Q: The target is a DNA ligase from an Actinomycetes bacterium, possibly just one domain.

Target sequence: MTEDKPAHEGEQLFTGLTFVLTGTLVDMTRADATALIEALGGKVSGSVSKKTSYVVAGAEAGSKLEKARQLGVAILTEDQFKELAKK

Starting nanobody, numbered sequentially: QVQLVESGGGLVQAGGSLRLSCAASGSISSIELMGWYRQAPGKERELVAAIELRRGIRYYADSVKGRFTISRDNAKNTVYLQMNSLKPEDTAVYYCAAFDWLLFKMYWGQGTQVTVSS

Co-folded model of the target and the binder:
């Protein structure tokens, strides 16, 4: 039964998800993006693995983007990440 | 613009308690998520606790579960961090943060020092 809940109900938006940030984001720093992901229950890793849920690719993304393609990890643009984080 | 003002930090002996407050003011209607982060000297900033304001969902870092409680006062746009059973490793500058989903912007307070002595 779902409902408007007190603080202990439901999972956070990013529970169980691991993100890798690569390249330069336009609208926030990578440090702020990390802080947001953590506050939504997610984790940020420095390297891409098969367990990575998303790679968020900003400008001039490098080898981490290619690694994501090789491993089949979903890749988000900054705008797509923003839509994912919105309620 | 959003302003965040932290208070409640200080010096306390191990095993003691402190309550931090973070008052939000300004253009706050789009703030949906608030939290506490901390940074000890020489370490990266880490999340301590967060609360989604509309749903009330709360998150705690493993290192503080069972000891710290995040809460809010709906009427005053203020969040609190109740810190019990404090340990020397909890010593850090504590920062309040708020996320505005409309502007997609993170706001930070100036920080308040918490020092836990043996």
């Amino acid at each position: 039964m779902t409902e408007d809940k007190p603080a202990h109900e439901g999972e956070q938006l990013f529970t169980g998800l691991t993100f890798v940030l690569t390249g330069t984001l336009v609208d926030m720093t990578r440090a702020d993006a990390t802080a947001l992901i953590e506050a939504l229950g997610g984790k940020v890793s420095g390297s891409v693995s098969k367990k990575t849920s998303y790679v968020v690719a900003g400008a001039e993304a490098g080898s981490k983007l290619e690694k994501a393609r090789q491993l089949g990890v979903a890749i988000l643009t900054e705008d797509q990440f923003k839509e994912l984080a919105k309620k | 613009q959003v302003q965040l003002v932290e208070s409640g930090g200080g010096l306390v002996q191990a095993g003691g308690s402190l309550r931090l407050s973070c008052a939000a003011s300004g253009s706050i209607s789009s703030i949906e998520l608030m939290g506490w982060y901390r940074q000890a000297p020489g370490k990266e900033r880490e999340l301590v606790a967060a609360i989604e304001l509309r749903r009330g969902i709360r998150y705690y870092a493993d290192s503080v579960k069972g000891r710290f409680t995040i809460s809010r006062d709906n009427a005053k746009n203020t969040v609190y961090l109740q810190m019990n059973s404090l340990k020397p490793e909890d010593t850090a500058v504590y920062y309040c943060a708020a996320f505005d989903w409309l502007l997609f912007k993170m706001y930070w307070g100036q920080g308040t020092q918490v020092t836990v002595s043996s």

A: Every structure and binding outcome here is a computational prediction rather than a measurement.

Q: The binder's CDR1 residue Leu33 rests on the target's Ala39 and Leu40. Would Leu33Gln make the complex more or less stable?

A: Much less stable, by prediction. No reliable pose emerges, probably because a polar amide suits that hydrophobic patch poorly.

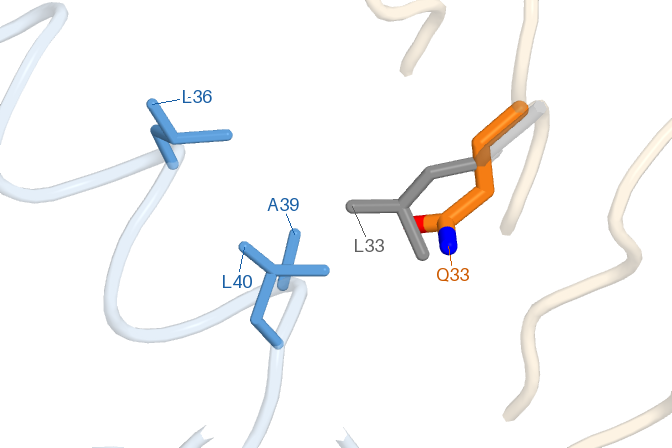
Leu33Gln near Leu36, Ala39 and Leu40, with the old side chain gray, the new one orange and target residues blue. These views use one predicted model apiece and draw its polar contacts as dashes; the text goes by what most predictions agree on, which may be fewer bonds.

Q: In CDR2, Gly56 has no steady contact, while Ile57 touches the target's Gly10 and Gln12. I can only afford improvements. Does Gly56Val/Ile57Trp qualify?

A: It doesn't; predicted binding falls sharply, leaving the pose uncertain. Added bulk or lost glycine flexibility could be responsible.

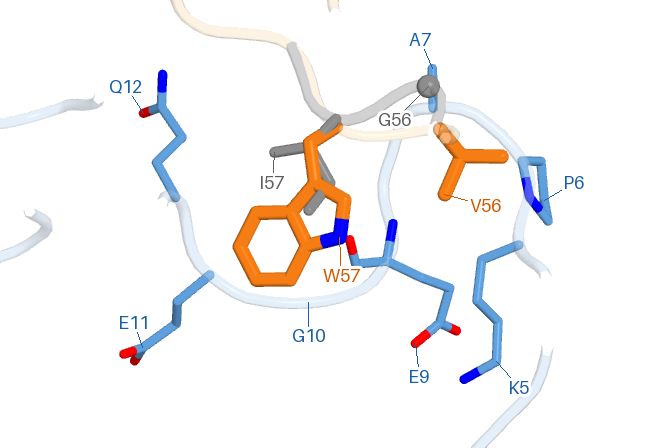
Gly56Val/Ile57Trp overlaid on the earlier pose, near target Gly10, Glu11 and Gln12.

Q: Would Ile57Leu, at that same contact with Gly10 and Gln12, leave binding unaffected?

A: No, predicted binding rises, making this the running best. Leucine keeps both contacts and adds the target's Glu11, so its branching may fit this loop better.

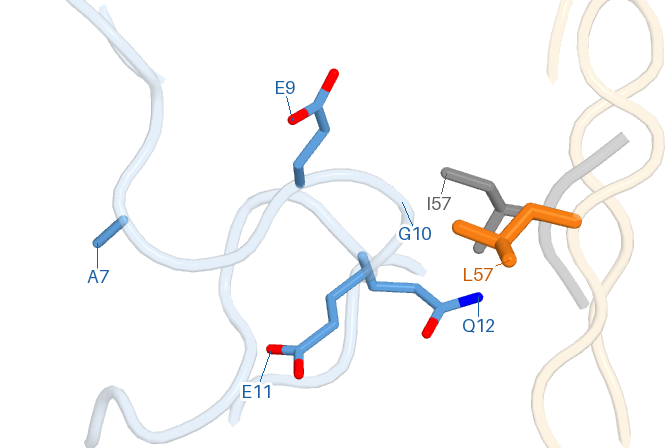
Ile57Leu beside target Gly10, Glu11 and Gln12.

Q: CDR2's Tyr59 lies against the target's Gln12 and Gly41, and CDR3's Phe99 against its Leu36. Would Tyr59Trp/Phe99Tyr be preferred over the running best?

A: No, the running best is predicted to bind far better. The variant finds no dependable pose. The larger ring may crowd the interface, or the hydroxyl may sit badly beside leucine.

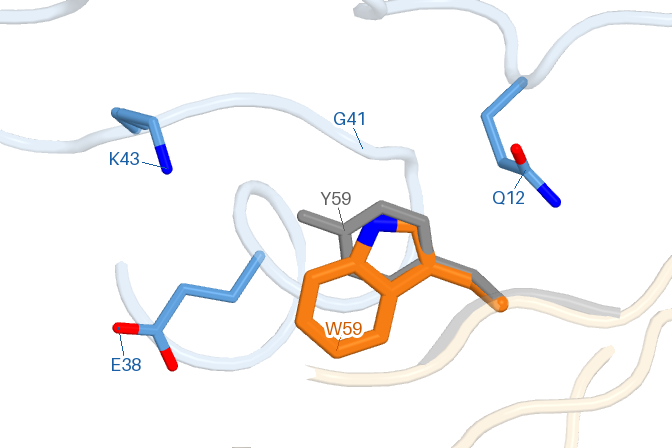
Tyr59Trp overlaid on the earlier pose, near target Gln12, Glu38 and Gly41.

Q: In CDR3, Phe104 contacts the target's Met28, Leu36, Phe81, Lys82 and Ala85, and Met106 its Asp32, Ala35 and Leu36. Would Phe104Ile/Met106Tyr compromise the binder's hold?

A: Yes, severely, in the prediction, with no credible pose. Isoleucine may underfill the space the ring occupied, though tyrosine could also be responsible.

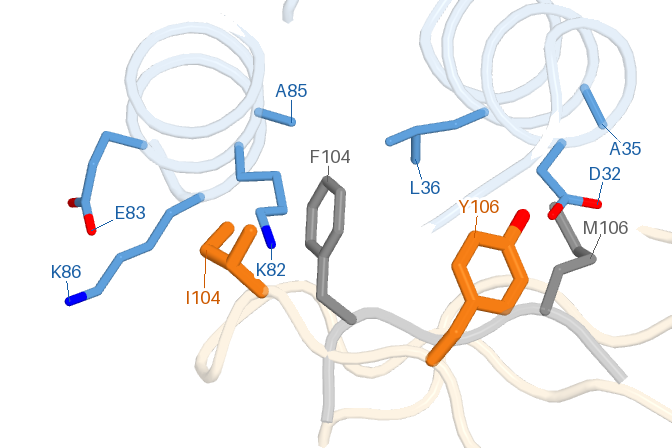
Phe104Ile/Met106Tyr near target Asp32, Leu36, Lys82 and Ala85.

Q: With Phe104Trp in that largely hydrophobic site, would the complex be more or less stable?

A: About equally stable, as modelled, so phenylalanine stays. Tryptophan trades the target's Phe81 for Lys86 and keeps the other contacts, suggesting room for a larger ring.

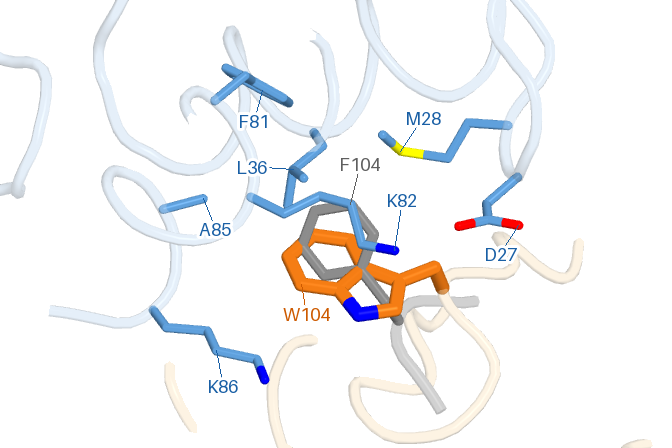
Phe104Trp among target Met28, Leu36, Phe81, Lys82, Ala85 and Lys86.

Q: CDR2's Arg54 has no consistent target contact. Does Arg54Ser earn a place in my budget?

A: It doesn't; predicted binding is flat. Serine makes no lasting contact either, which probably explains why.

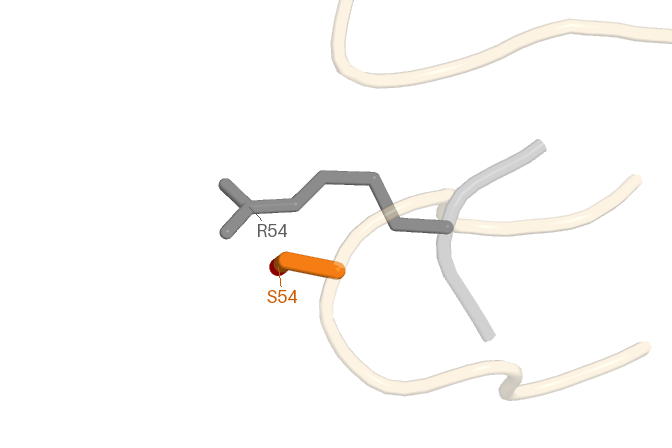
Arg54Ser, with no target residue close enough to draw.

Q: CDR2's Glu52 only grazes the target's Gln12, while Phe104 occupies the site around its Leu36. Would Glu52Phe/Phe104Tyr leave binding unchanged?

A: No, predicted binding drops steeply, and no pose is convincing. Burying a hydroxyl at 104 could be costly, but the new ring at 52 may matter too.

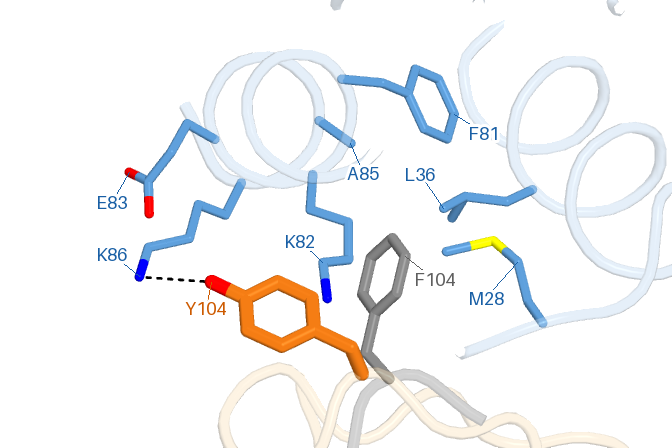
Phe104Tyr near target Met28, Leu36, Phe81 and Ala85.

Q: CDR3's Trp101 leans on the target's Lys86. Changing it along with the lightly engaged Glu52, would Glu52Arg/Trp101Phe beat the running best?

A: Yes, it is predicted to bind better and becomes the running best. Arg52 reaches the target's Leu40, and Phe101 keeps Lys86. The pose shifts, costing the binder's Arg58 a backbone hydrogen bond to Gln12. Arginine's long chain may offer better packing, but neither substitution can take the credit alone.

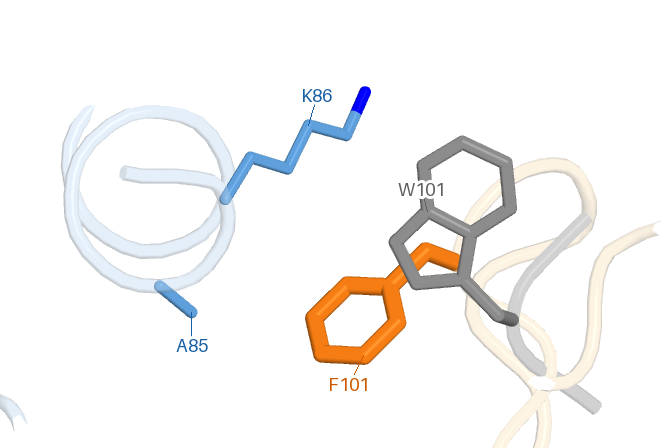
Trp101Phe beside target Ala85 and Lys86.

Q: Leu33 touches the target's Ala39 and Leu40, and Phe101 its Lys86. Would Leu33Met/Phe101Tyr loosen the hold?

A: Yes, the predicted hold weakens. Both replacements keep those contacts, but the binder's Phe104 loses one it had acquired with Lys86. That hints at disturbed packing without identifying which substitution causes it.

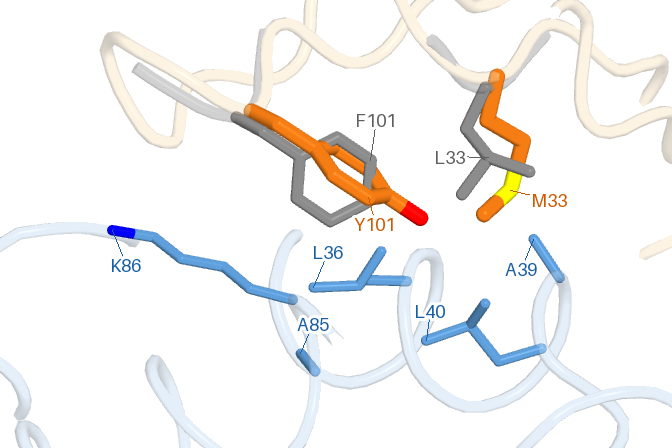
Leu33Met/Phe101Tyr near target Ala39, Leu40 and Lys86.

Q: Phe104 now contacts the target's Met28, Leu36, Phe81, Lys82, Ala85 and Lys86. Would Phe104Arg raise or lower stability?

A: Predicted stability is far lower. Arginine forms salt bridges with the target's Asp79 and Glu83, but packs only against Lys82 and brings positive charge close to Lys82 and Lys86. The salt bridges apparently cannot repay the repulsion and lost hydrophobic packing.

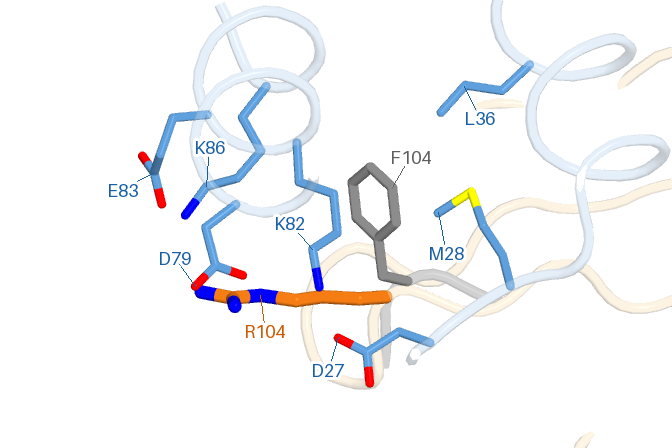
Phe104Arg near target Asp79, Lys82, Glu83 and Lys86.

Q: Leu33 covers the target's Ala39 and Leu40, and Gly56 just brushes its Ala7. Is Leu33Glu/Gly56Ser an improvement worth funding?

A: No; predicted binding falls greatly, without a trustworthy pose. A charge on that nonpolar patch is a plausible cause, echoing Leu33Gln, though serine may contribute.

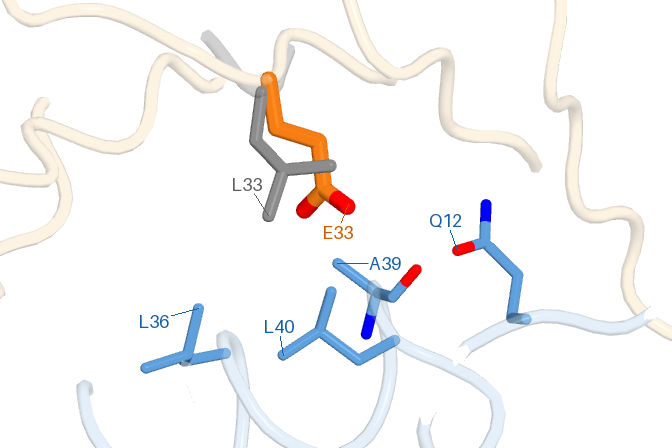
Leu33Glu overlaid on the earlier pose, near target Leu36, Ala39 and Leu40.

Q: Leu57 now touches the target's Gly10 and Gln12, and Met106 its Asp32, Ala35 and Leu36. Would Leu57Ile/Met106Phe leave binding unaffected?

A: Yes, essentially, by prediction, so neither is kept. Ile57 loses Gly10, while Phe106 preserves methionine's contacts. An aromatic ring seems tolerable at 106, although opposing effects could be cancelling.

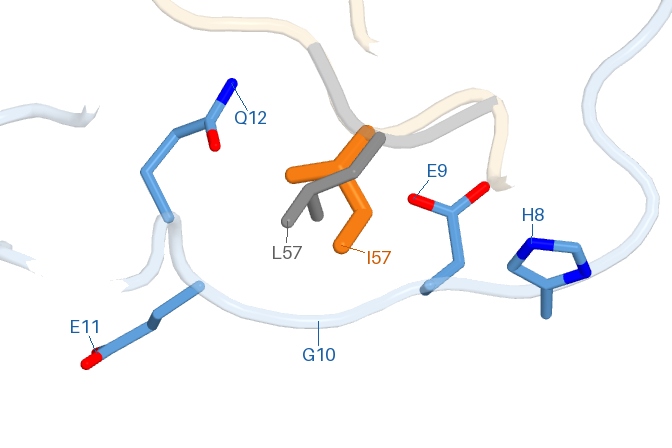
Leu57Ile beside target Gly10, Glu11 and Gln12.

Q: Leu33 and Arg52 both meet the target's Leu40, and Leu33 also its Ala39. Would Leu33Met/Arg52Thr be preferable to the running best?

A: No, the running best is strongly favored, and the variant's modelled pose is unreliable. Met33 held a pose earlier alongside Arg52, so shortening 52 may be the additional problem.

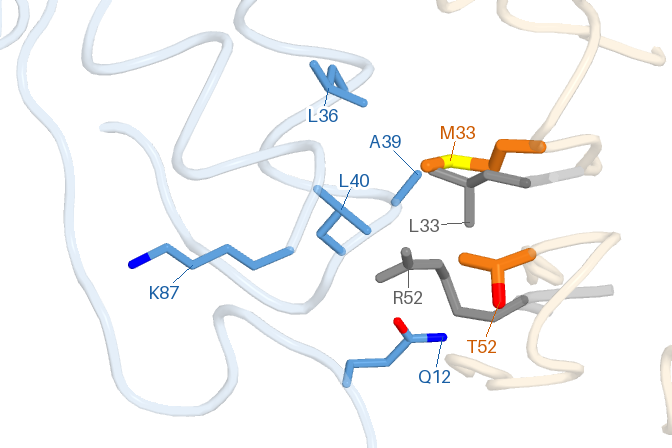
Leu33Met/Arg52Thr near target Gln12, Ala39 and Leu40.

Q: Would Leu57Ser, replacing the side chain against the target's Gly10 and Gln12, compromise the hold?

A: Yes, the predicted hold is weaker. Serine gains a hydrogen bond to Gln12 but gives up leucine's packing, which seems to be worth more.

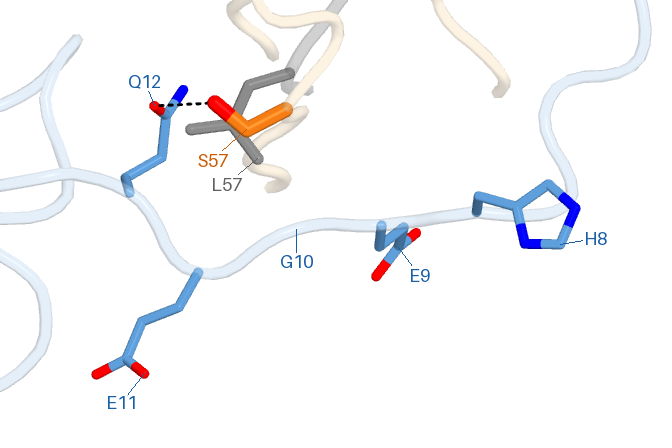
Leu57Ser beside target Gly10 and Gln12.

Q: Tyr59 sits against the target's Gln12 and Gly41. Would the complex be more or less stable with Tyr59Arg?

A: About equally stable, as computed, so tyrosine remains. Arginine keeps both contacts and hydrogen-bonds to the backbone of the target's Glu38, while the binder's Arg58 regains its bond to Gln12. The contacts don't explain why this brings no gain.

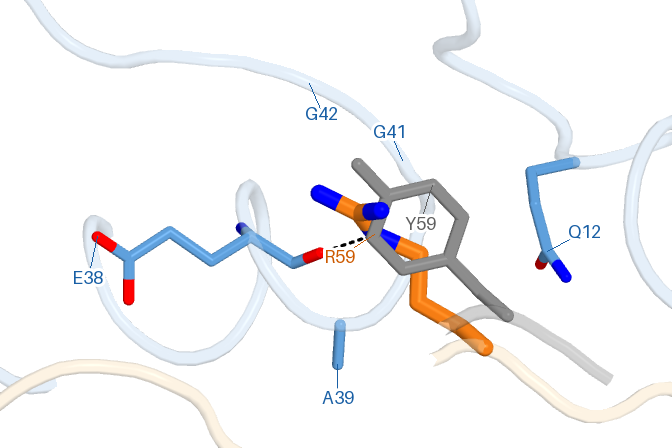
Tyr59Arg near target Gln12, Glu38 and Gly41.

Q: Phe104 still occupies the site bounded by the target's Met28, Leu36, Phe81, Lys82, Ala85 and Lys86. With Arg52 and Phe101 present, does Phe104Trp qualify for my budget?

A: It qualifies; predicted binding rises, making this the running best. Tryptophan keeps all those contacts except Phe81. The binder's Phe101 reaches Leu36, Arg55 hydrogen-bonds to Lys86's backbone, and Met106's backbone bonds to Asp32. Meanwhile Met106 leaves Leu36, and the binder's Arg45 and Trp108 lose hydrogen bonds to Ala31's backbone and Asp32, respectively. Since this substitution was neutral earlier, its benefit probably depends on the changed neighbors or shifted pose.

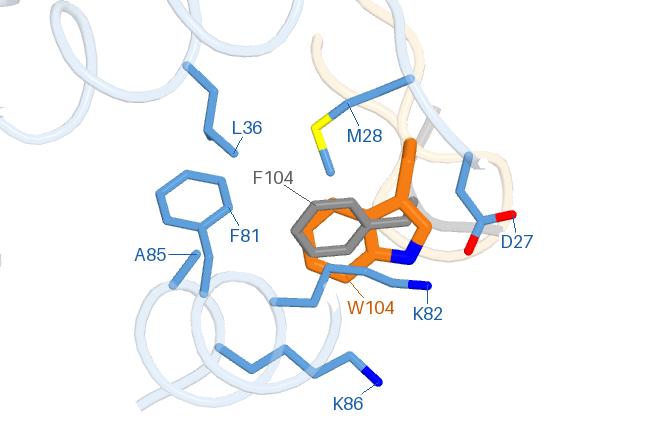
Phe104Trp among target Met28, Leu36, Lys82, Ala85 and Lys86.

Q: CDR3's Leu103 scarcely reaches the target's Asp27. Would Leu103Arg leave binding as it is?

A: Yes, predicted binding is essentially unchanged, and leucine stays. Arginine also only grazes Asp27, apparently too marginally for the opposite charges to help.

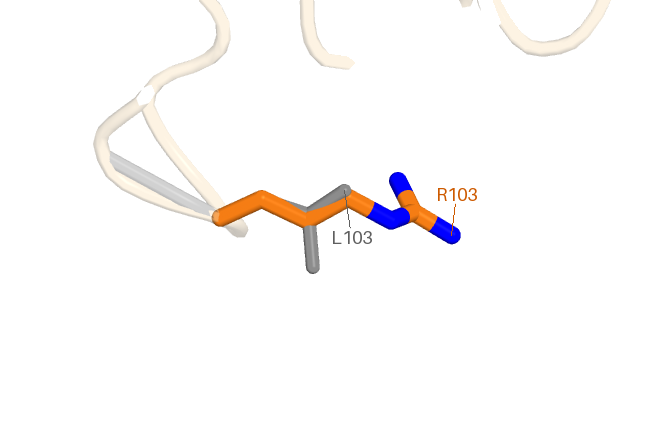
Leu103Arg, with no target residue near enough to show.

Q: Which design is best overall?

A: The one carrying Glu52Arg/Ile57Leu/Trp101Phe/Phe104Trp. It is predicted to bind far better than the starting nanobody, with a confidently modelled interface.

Its sequence: QVQLVESGGGLVQAGGSLRLSCAASGSISSIELMGWYRQAPGKERELVAAIRLRRGLRYYADSVKGRFTISRDNAKNTVYLQMNSLKPEDTAVYYCAAFDFLLWKMYWGQGTQVTVSS

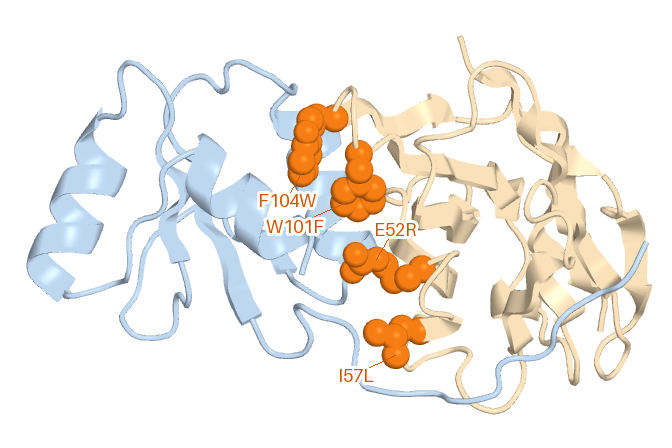
The whole final complex, with the target pale blue, the binder pale orange and side chains differing from the start as orange spheres.

Q: What does this target want from a binder?

A: The predictions favor hydrophobic coverage of the target helix bearing Ala35, Leu36, Ala39 and Leu40. The binder's Leu33 and framework Leu47 cover Ala39, Phe99 and Phe101 meet Leu36, and Met106 and Trp108 meet Ala35. Framework Tyr37 hydrogen-bonds to that helix's backbone.

Binder position 104 favors a large, mostly nonpolar aromatic between the target's Met28, Leu36 and Ala85, with tryptophan ahead once Arg52 and Phe101 are present. Leucine is favored at 57 against the target's N-terminal loop, and either tyrosine or arginine serves at 59. The binder's framework residues 71 to 74 also touch the target's N-terminus, though their importance is untested.

The predictions argue against polar side chains at 33, serine at 57 and arginine at 104, even where new hydrogen bonds or salt bridges form. Both designs replacing Gly56 fare badly, though each carries another substitution. The changes at peripheral positions 54 and 103 offer no predicted gain, so the better prospects appear to lie in refining the packing where the two proteins already meet.